# Mutating a nanobody against a Curtobacterium DUF3168 protein

The target is a DUF3168 domain-containing protein from Curtobacterium.

Target sequence: MSTTLATSDLTKLRDEITAAITAAGITAVAYLPDRLNPPLALVQPGSPYIEPSKTSRPGAVRWAIHHEVILLVAPGDKRHQTVSLDALIEDSLGALVPFGIDQVAQPYSLQIGQNGPSYFAARIQLTTTR

Starting nanobody binder, numbered sequentially: QVQLVESGGGLVQSGDSLRLSCTASGRSISTYNMGWYRQAPGKRRELVADISTNGMMGYADSVKGRFTISRDNTKDTVYLQMNSLKPEDTAVYYCNAASNPSSGNYWGKGTQVTVSS

Backbone model:
């Protein structure tokens, strides 16, 4: 309970982010499942995951906690993928307003594993201060 | 502090391959998402490829299928294998650690890649 972020604080935050996306009708997971069924939101730690907030003072540390929400859509032609991803981004941003949205990075091709499939994807970056 | 040093750039012909390396010192790269960016004269710096700590790889559309990013955490090194190079790939290529815009990023000094017709 002490001087560190409690385990429950990090677990609660990840669960809250995941639940917000799920409440918006989007499948959200905290890890890659064995079978991927896009559209999908993957909630994962950011890089860096945790650092002292820029507003911290000696003896009064606040923590910046970074998450990434990776959105991916079903394979298809480029126009369909673009429209689907835009919709998924819009819905996800609505759900993520409470969680400190930093940016949505340019969409990209996400490859899962060395010889795995590729998906059209977006990255929403979040920072929460605790 | 993370210090990043790129190598492997050069002058090549269209259709050739190059392999860029980026070696980190100061801290292990195992906890950083690593990336390659490029900047051509008069253009904005753009993402080329990145690789997460869990090995998920992102590619710009313009390089998908031609470029492959990889990392070797035991050597604190990230690689960019660039195949089927085109004149449009001509740029200074920069290695990056920590891509979150709310935190500080570490950048290398860059390595020039020039692809002639």

All structures and binding effects here are computed predictions, not laboratory measurements.

## Step 1

Problem: The binder changes M to W at position 57 (CDR2) and G to N at position 104 (CDR3). M57 forms a backbone hydrogen bond with target Q111 and packs against Q111 and G113; binder G104 has no stable contact. What's the binding verdict?

Solution: Unfavorable: much weaker predicted binding. No reliable bound structure emerges, and neither mutation can be blamed alone.

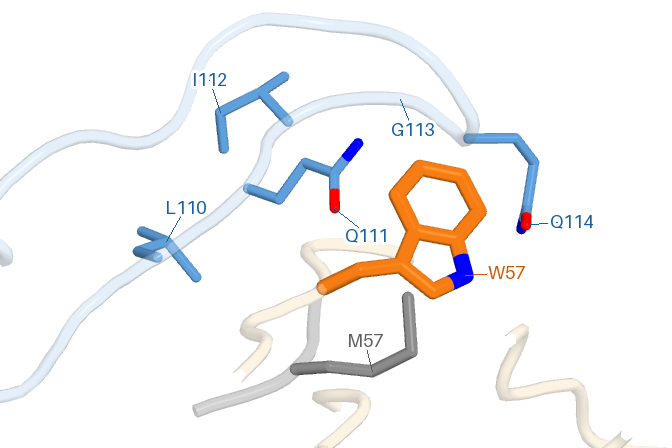
M to W at position 57 near target L110 through Q114, with the old side chain gray, the new orange and the target blue. The close-ups each come from a single predicted structure, whose polar contacts are dashed; only those that persist from model to model count as bonds in the text.

## Step 2

Problem: CDR3 changes N to G at position 100 and P to R at position 101. N100 hydrogen-bonds to target H66, and P101 rests against target Q103 and Q125. Is this a gain or a loss?

Solution: A predicted loss. The binder's placement becomes uncertain; adding glycine while removing proline may loosen the loop.

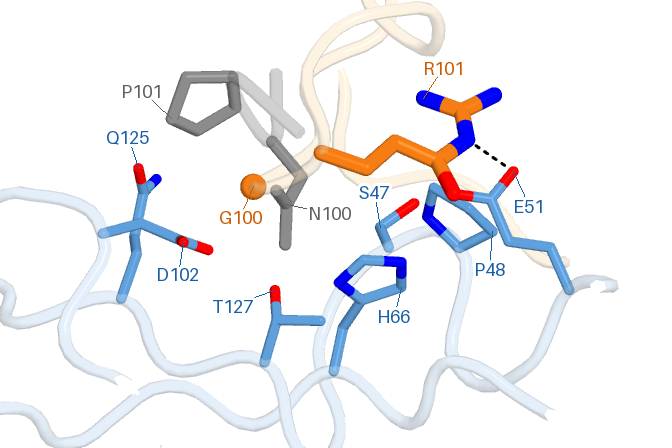
N to G at position 100 and P to R at position 101, near target H66, D102 and Q125.

## Step 3

Problem: The binder changes G to D at position 58 (CDR2) and G to S at position 104. G58 grazes target Y108 and S109; binder G104 lacks a steady partner. How would the interaction change?

Solution: It is predicted to weaken greatly, leaving no dependable structure to interpret.

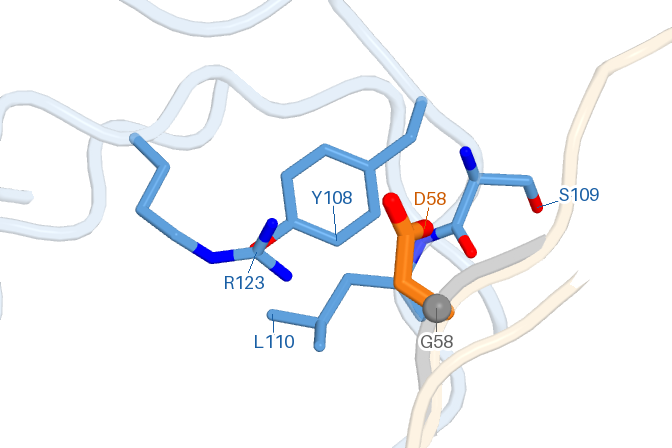
G to D at position 58, overlaid on the baseline pose near target Y108, S109, L110 and R123.

## Step 4

Problem: Now G to D at position 58 comes alone, beside target Y108 and S109. Is binding up, down or flat?

Solution: Far down in the prediction, again without a convincing complex. This mutation suffices to do the damage, perhaps because a charged side chain cannot fit where glycine approaches the target strand.

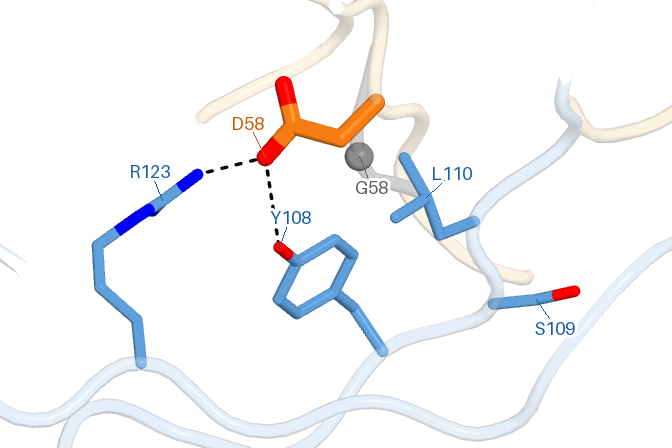
G to D at position 58, near target Y108, S109, L110 and R123.

## Step 5

Problem: CDR2 changes M to H at position 56 and M to Y at position 57. M56 lies against target L32, L42 and L110, and M57 against target Q111 and G113. Does affinity fall?

Solution: Yes, predicted affinity drops sharply, and no clear binding arrangement remains. Polar histidine may suit the leucine patch poorly, or tyrosine may be too bulky.

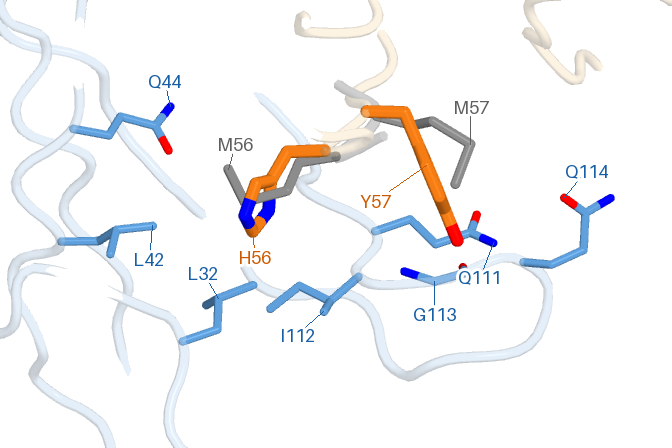
M to H at position 56 and M to Y at position 57, overlaid on the baseline pose near target L32, L42 and Q111.

## Step 6

Problem: The binder changes M to L at position 57, where methionine contacts target Q111 and G113. What's the verdict?

Solution: Favorable: much stronger predicted binding, making this the baseline. L57 keeps those contacts and reaches target Q114. Binder G55 and I69 gain backbone hydrogen bonds to target G113 and Q114 respectively, and Y59 settles against target Q111, though S102 loses its bond to target T127. Compact leucine probably seats CDR2 better along the target strand.

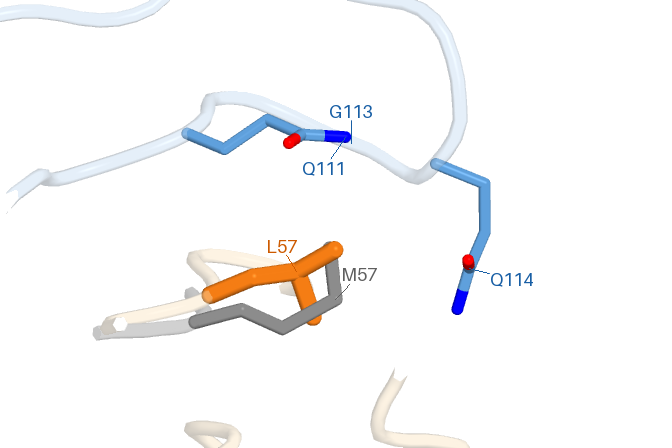
M to L at position 57, near target Q111, G113 and Q114.

## Step 7

Problem: CDR2 changes D to E at position 50 and G to A at position 55. D50 forms a salt bridge with target R123; G55 pairs backbones with target G113. Gain or loss?

Solution: A computed loss. Both interactions survive, but binder Y59 loses its packing against target Q111, and I69 its bond to target Q114. Either enlargement might nudge CDR2 out of place.

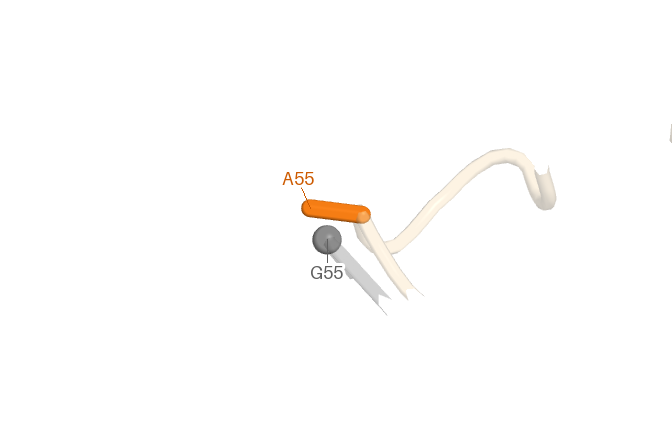
G to A at position 55, with no target residue close enough to draw.

## Step 8

Problem: CDR2 changes Y to L at position 59. Y59 pairs backbones with target S109 and leans on target Q111. How would the interaction respond?

Solution: It is expected to weaken. The backbone bond stays, but the packing goes, and binder K64 loses contact with target S109, Q111 and S118. The aromatic ring seems to organize this patch.

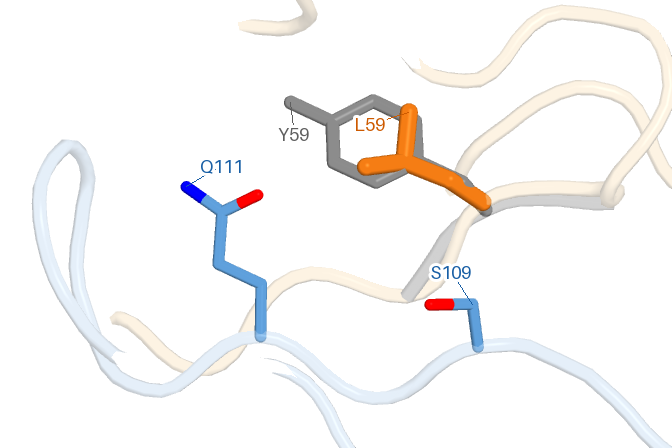
Y to L at position 59, near target S109 and Q111.

## Step 9

Problem: The binder changes N to F at position 33 (CDR1) and D to W at position 50. N33 touches and hydrogen-bonds to target S47; D50 pairs with target R123. Up, down or flat?

Solution: Predicted binding is far down, with no trustworthy placement. Large aromatics may crowd this polar surface, and tryptophan cannot replace the salt bridge.

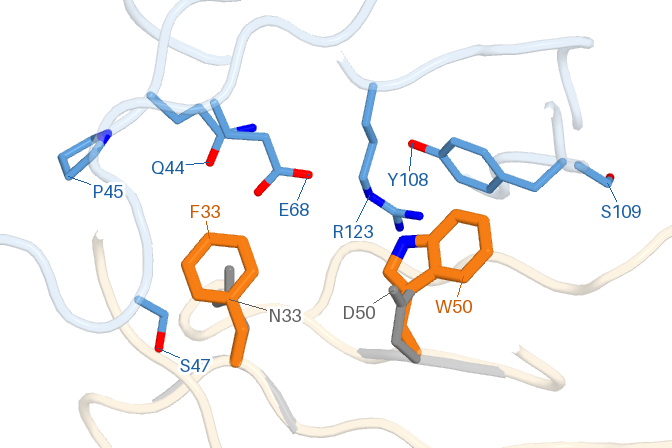
N to F at position 33 and D to W at position 50, overlaid on the baseline pose near target S47, E68 and R123.

## Step 10

Problem: CDR3 changes S to V at position 99, whose backbone pairs with that of target S47. Does this reduce affinity?

Solution: No, predicted affinity seems steady, so the baseline keeps serine. V99 retains the pairing and adds a backbone bond to target Q125, while S102 regains target T127. Extra contacts need not mean a better design.

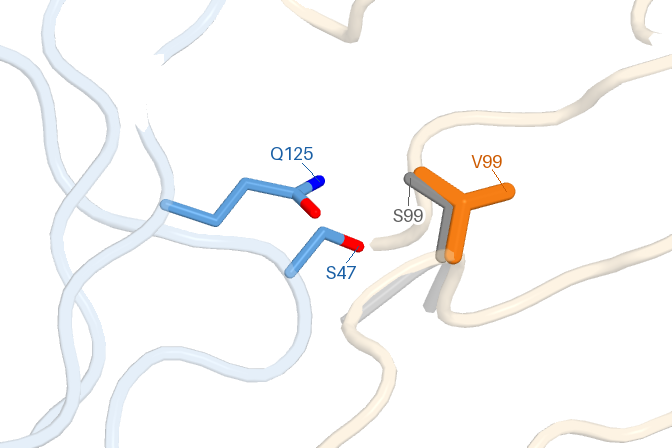
S to V at position 99, near target S47 and Q125.

## Step 11

Problem: CDR3 changes A to G at position 98, where alanine sits against target P48. What's the binding verdict?

Solution: Favorable: stronger modelled binding, so G98 joins L57 in the baseline. Glycine only brushes target S47, while binder S103 gains packing against target H66. The loop may settle more easily, though the contacts alone hardly explain the gain.

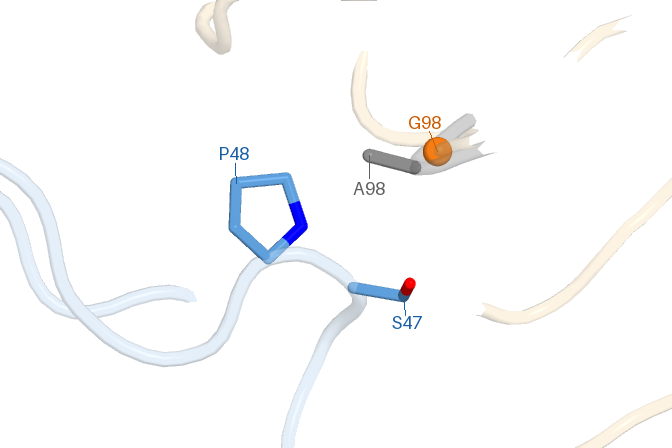
A to G at position 98, near target S47 and P48.

## Step 12

Problem: CDR1 changes Y to W at position 32, where tyrosine just skims target S47. Is that a gain or a loss?

Solution: Seemingly neither; the prediction is a wash, and the baseline stands. The larger ring reaches target P48 without apparent benefit.

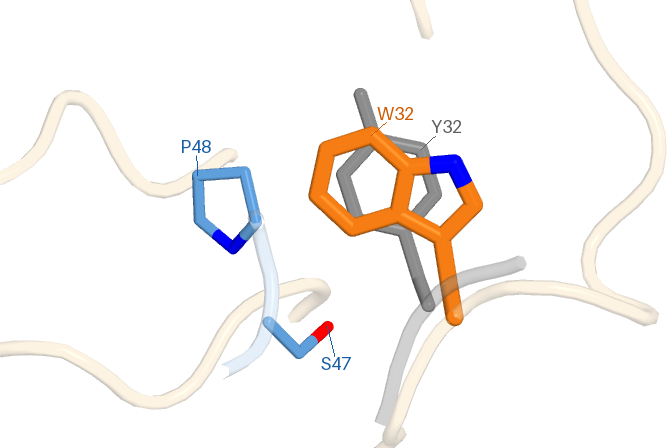
Y to W at position 32, near target S47 and P48.

## Step 13

Problem: The binder changes G to N at position 55 and G to S at position 104. G55 bonds to the backbone of target G113, and G104 lightly touches target E51. How would the interaction change?

Solution: It is predicted to strengthen, and both mutations enter the baseline. N55 keeps the backbone bond, while S104 hydrogen-bonds to target E51 through backbone and hydroxyl. Binder S99 engages target S47 more fully, M56 trades target L110 for Q44, and N100 loses contacts with target H66 and T127. The serine–glutamate pairing plausibly helps, but neither mutation is tested alone.

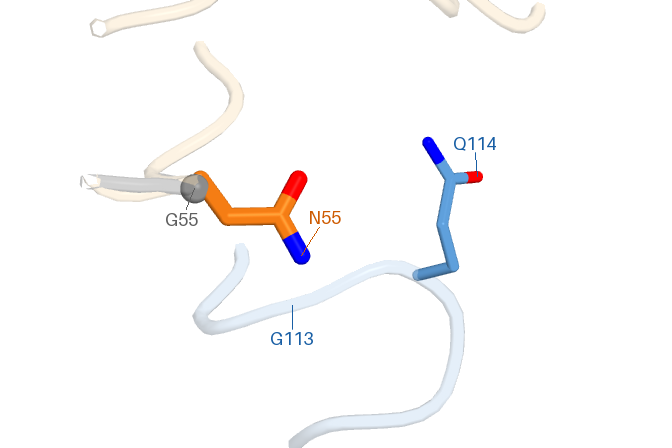
G to N at position 55, near target G113 and Q114.

## Step 14

Problem: CDR3 changes P to R at position 101 and S to G at position 104. P101 rests on target D102, Q103 and Q125; S104 bonds to target E51. Is binding up, down or flat?

Solution: Down, as computed. R101 lies against target H66 and Q125, G104 keeps only the backbone bond, and L57 loses target Q114. Losing proline's rigidity, serine's hydroxyl or both could be responsible.

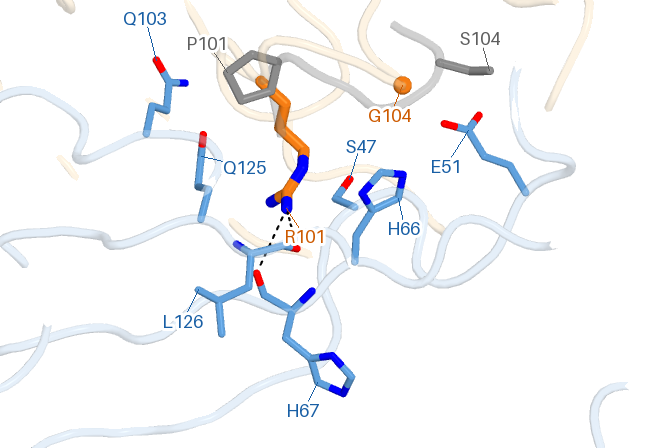
P to R at position 101 and S to G at position 104, near target E51, H66 and Q125.

## Step 15

Problem: The binder changes Y to L at position 32 and S to N at position 103 (CDR3). Y32 grazes target S47, and S103 nestles against target P48 and H66. Does affinity fall?

Solution: Yes, predicted affinity decreases. L32 remains marginal, while N103 keeps its packing and adds hydrogen bonds to target S47 and H66. Contacts shift at binder M56, K64 and S99, but none clearly explains the loss.

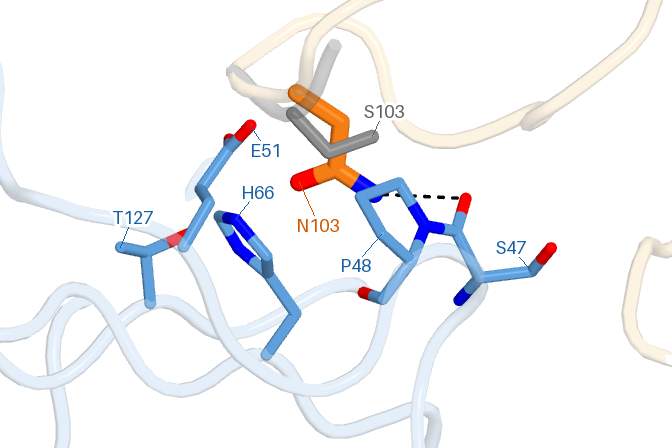
S to N at position 103, near target S47, P48 and H66.

## What this target wants from a binder

The best design comes from step 13 and is predicted to bind far better than the start. It carries N55, L57, G98 and S104.

Final sequence: QVQLVESGGGLVQSGDSLRLSCTASGRSISTYNMGWYRQAPGKRRELVADISTNNMLGYADSVKGRFTISRDNTKDTVYLQMNSLKPEDTAVYYCNAGSNPSSSNYWGKGTQVTVSS

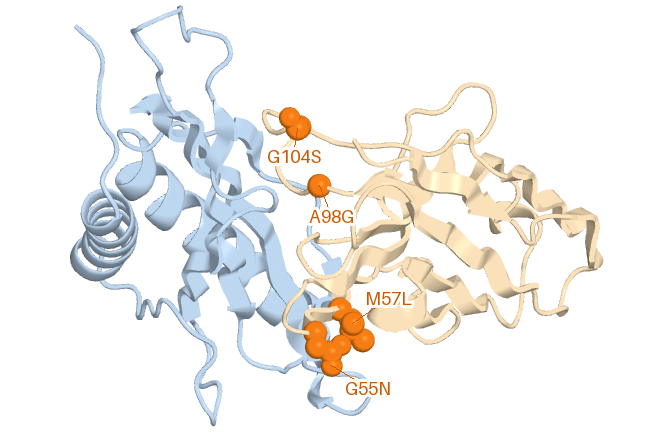
The final complex, with the target pale blue, the binder pale orange and side chains that differ from the start as orange spheres.

The predictions favor a CDR2 whose positions 55, 57 and 59 pair backbones with target G113, Q111 and S109. Single mutations support leucine at 57, glycine at 58 and an aromatic tyrosine at 59. The best design also keeps hydrophobic M56 against target L32, L42, I70 and I112, and acidic D50 and framework D61 opposite target R123 and K78, though their separate contributions are untested.

In CDR3, the predictions favor compact residues: glycine at 98 and, less certainly, proline at 101 and serines at 103 and 104, the last bonding to target E51.

They argue against aspartate at binder position 58 and leucine at 59. Paired mutations also cast doubt on aromatics at 33, 50, 56 and 57, and on arginine at 101. A close backbone fit appears to matter more than added bulk or extra hydrogen bonds.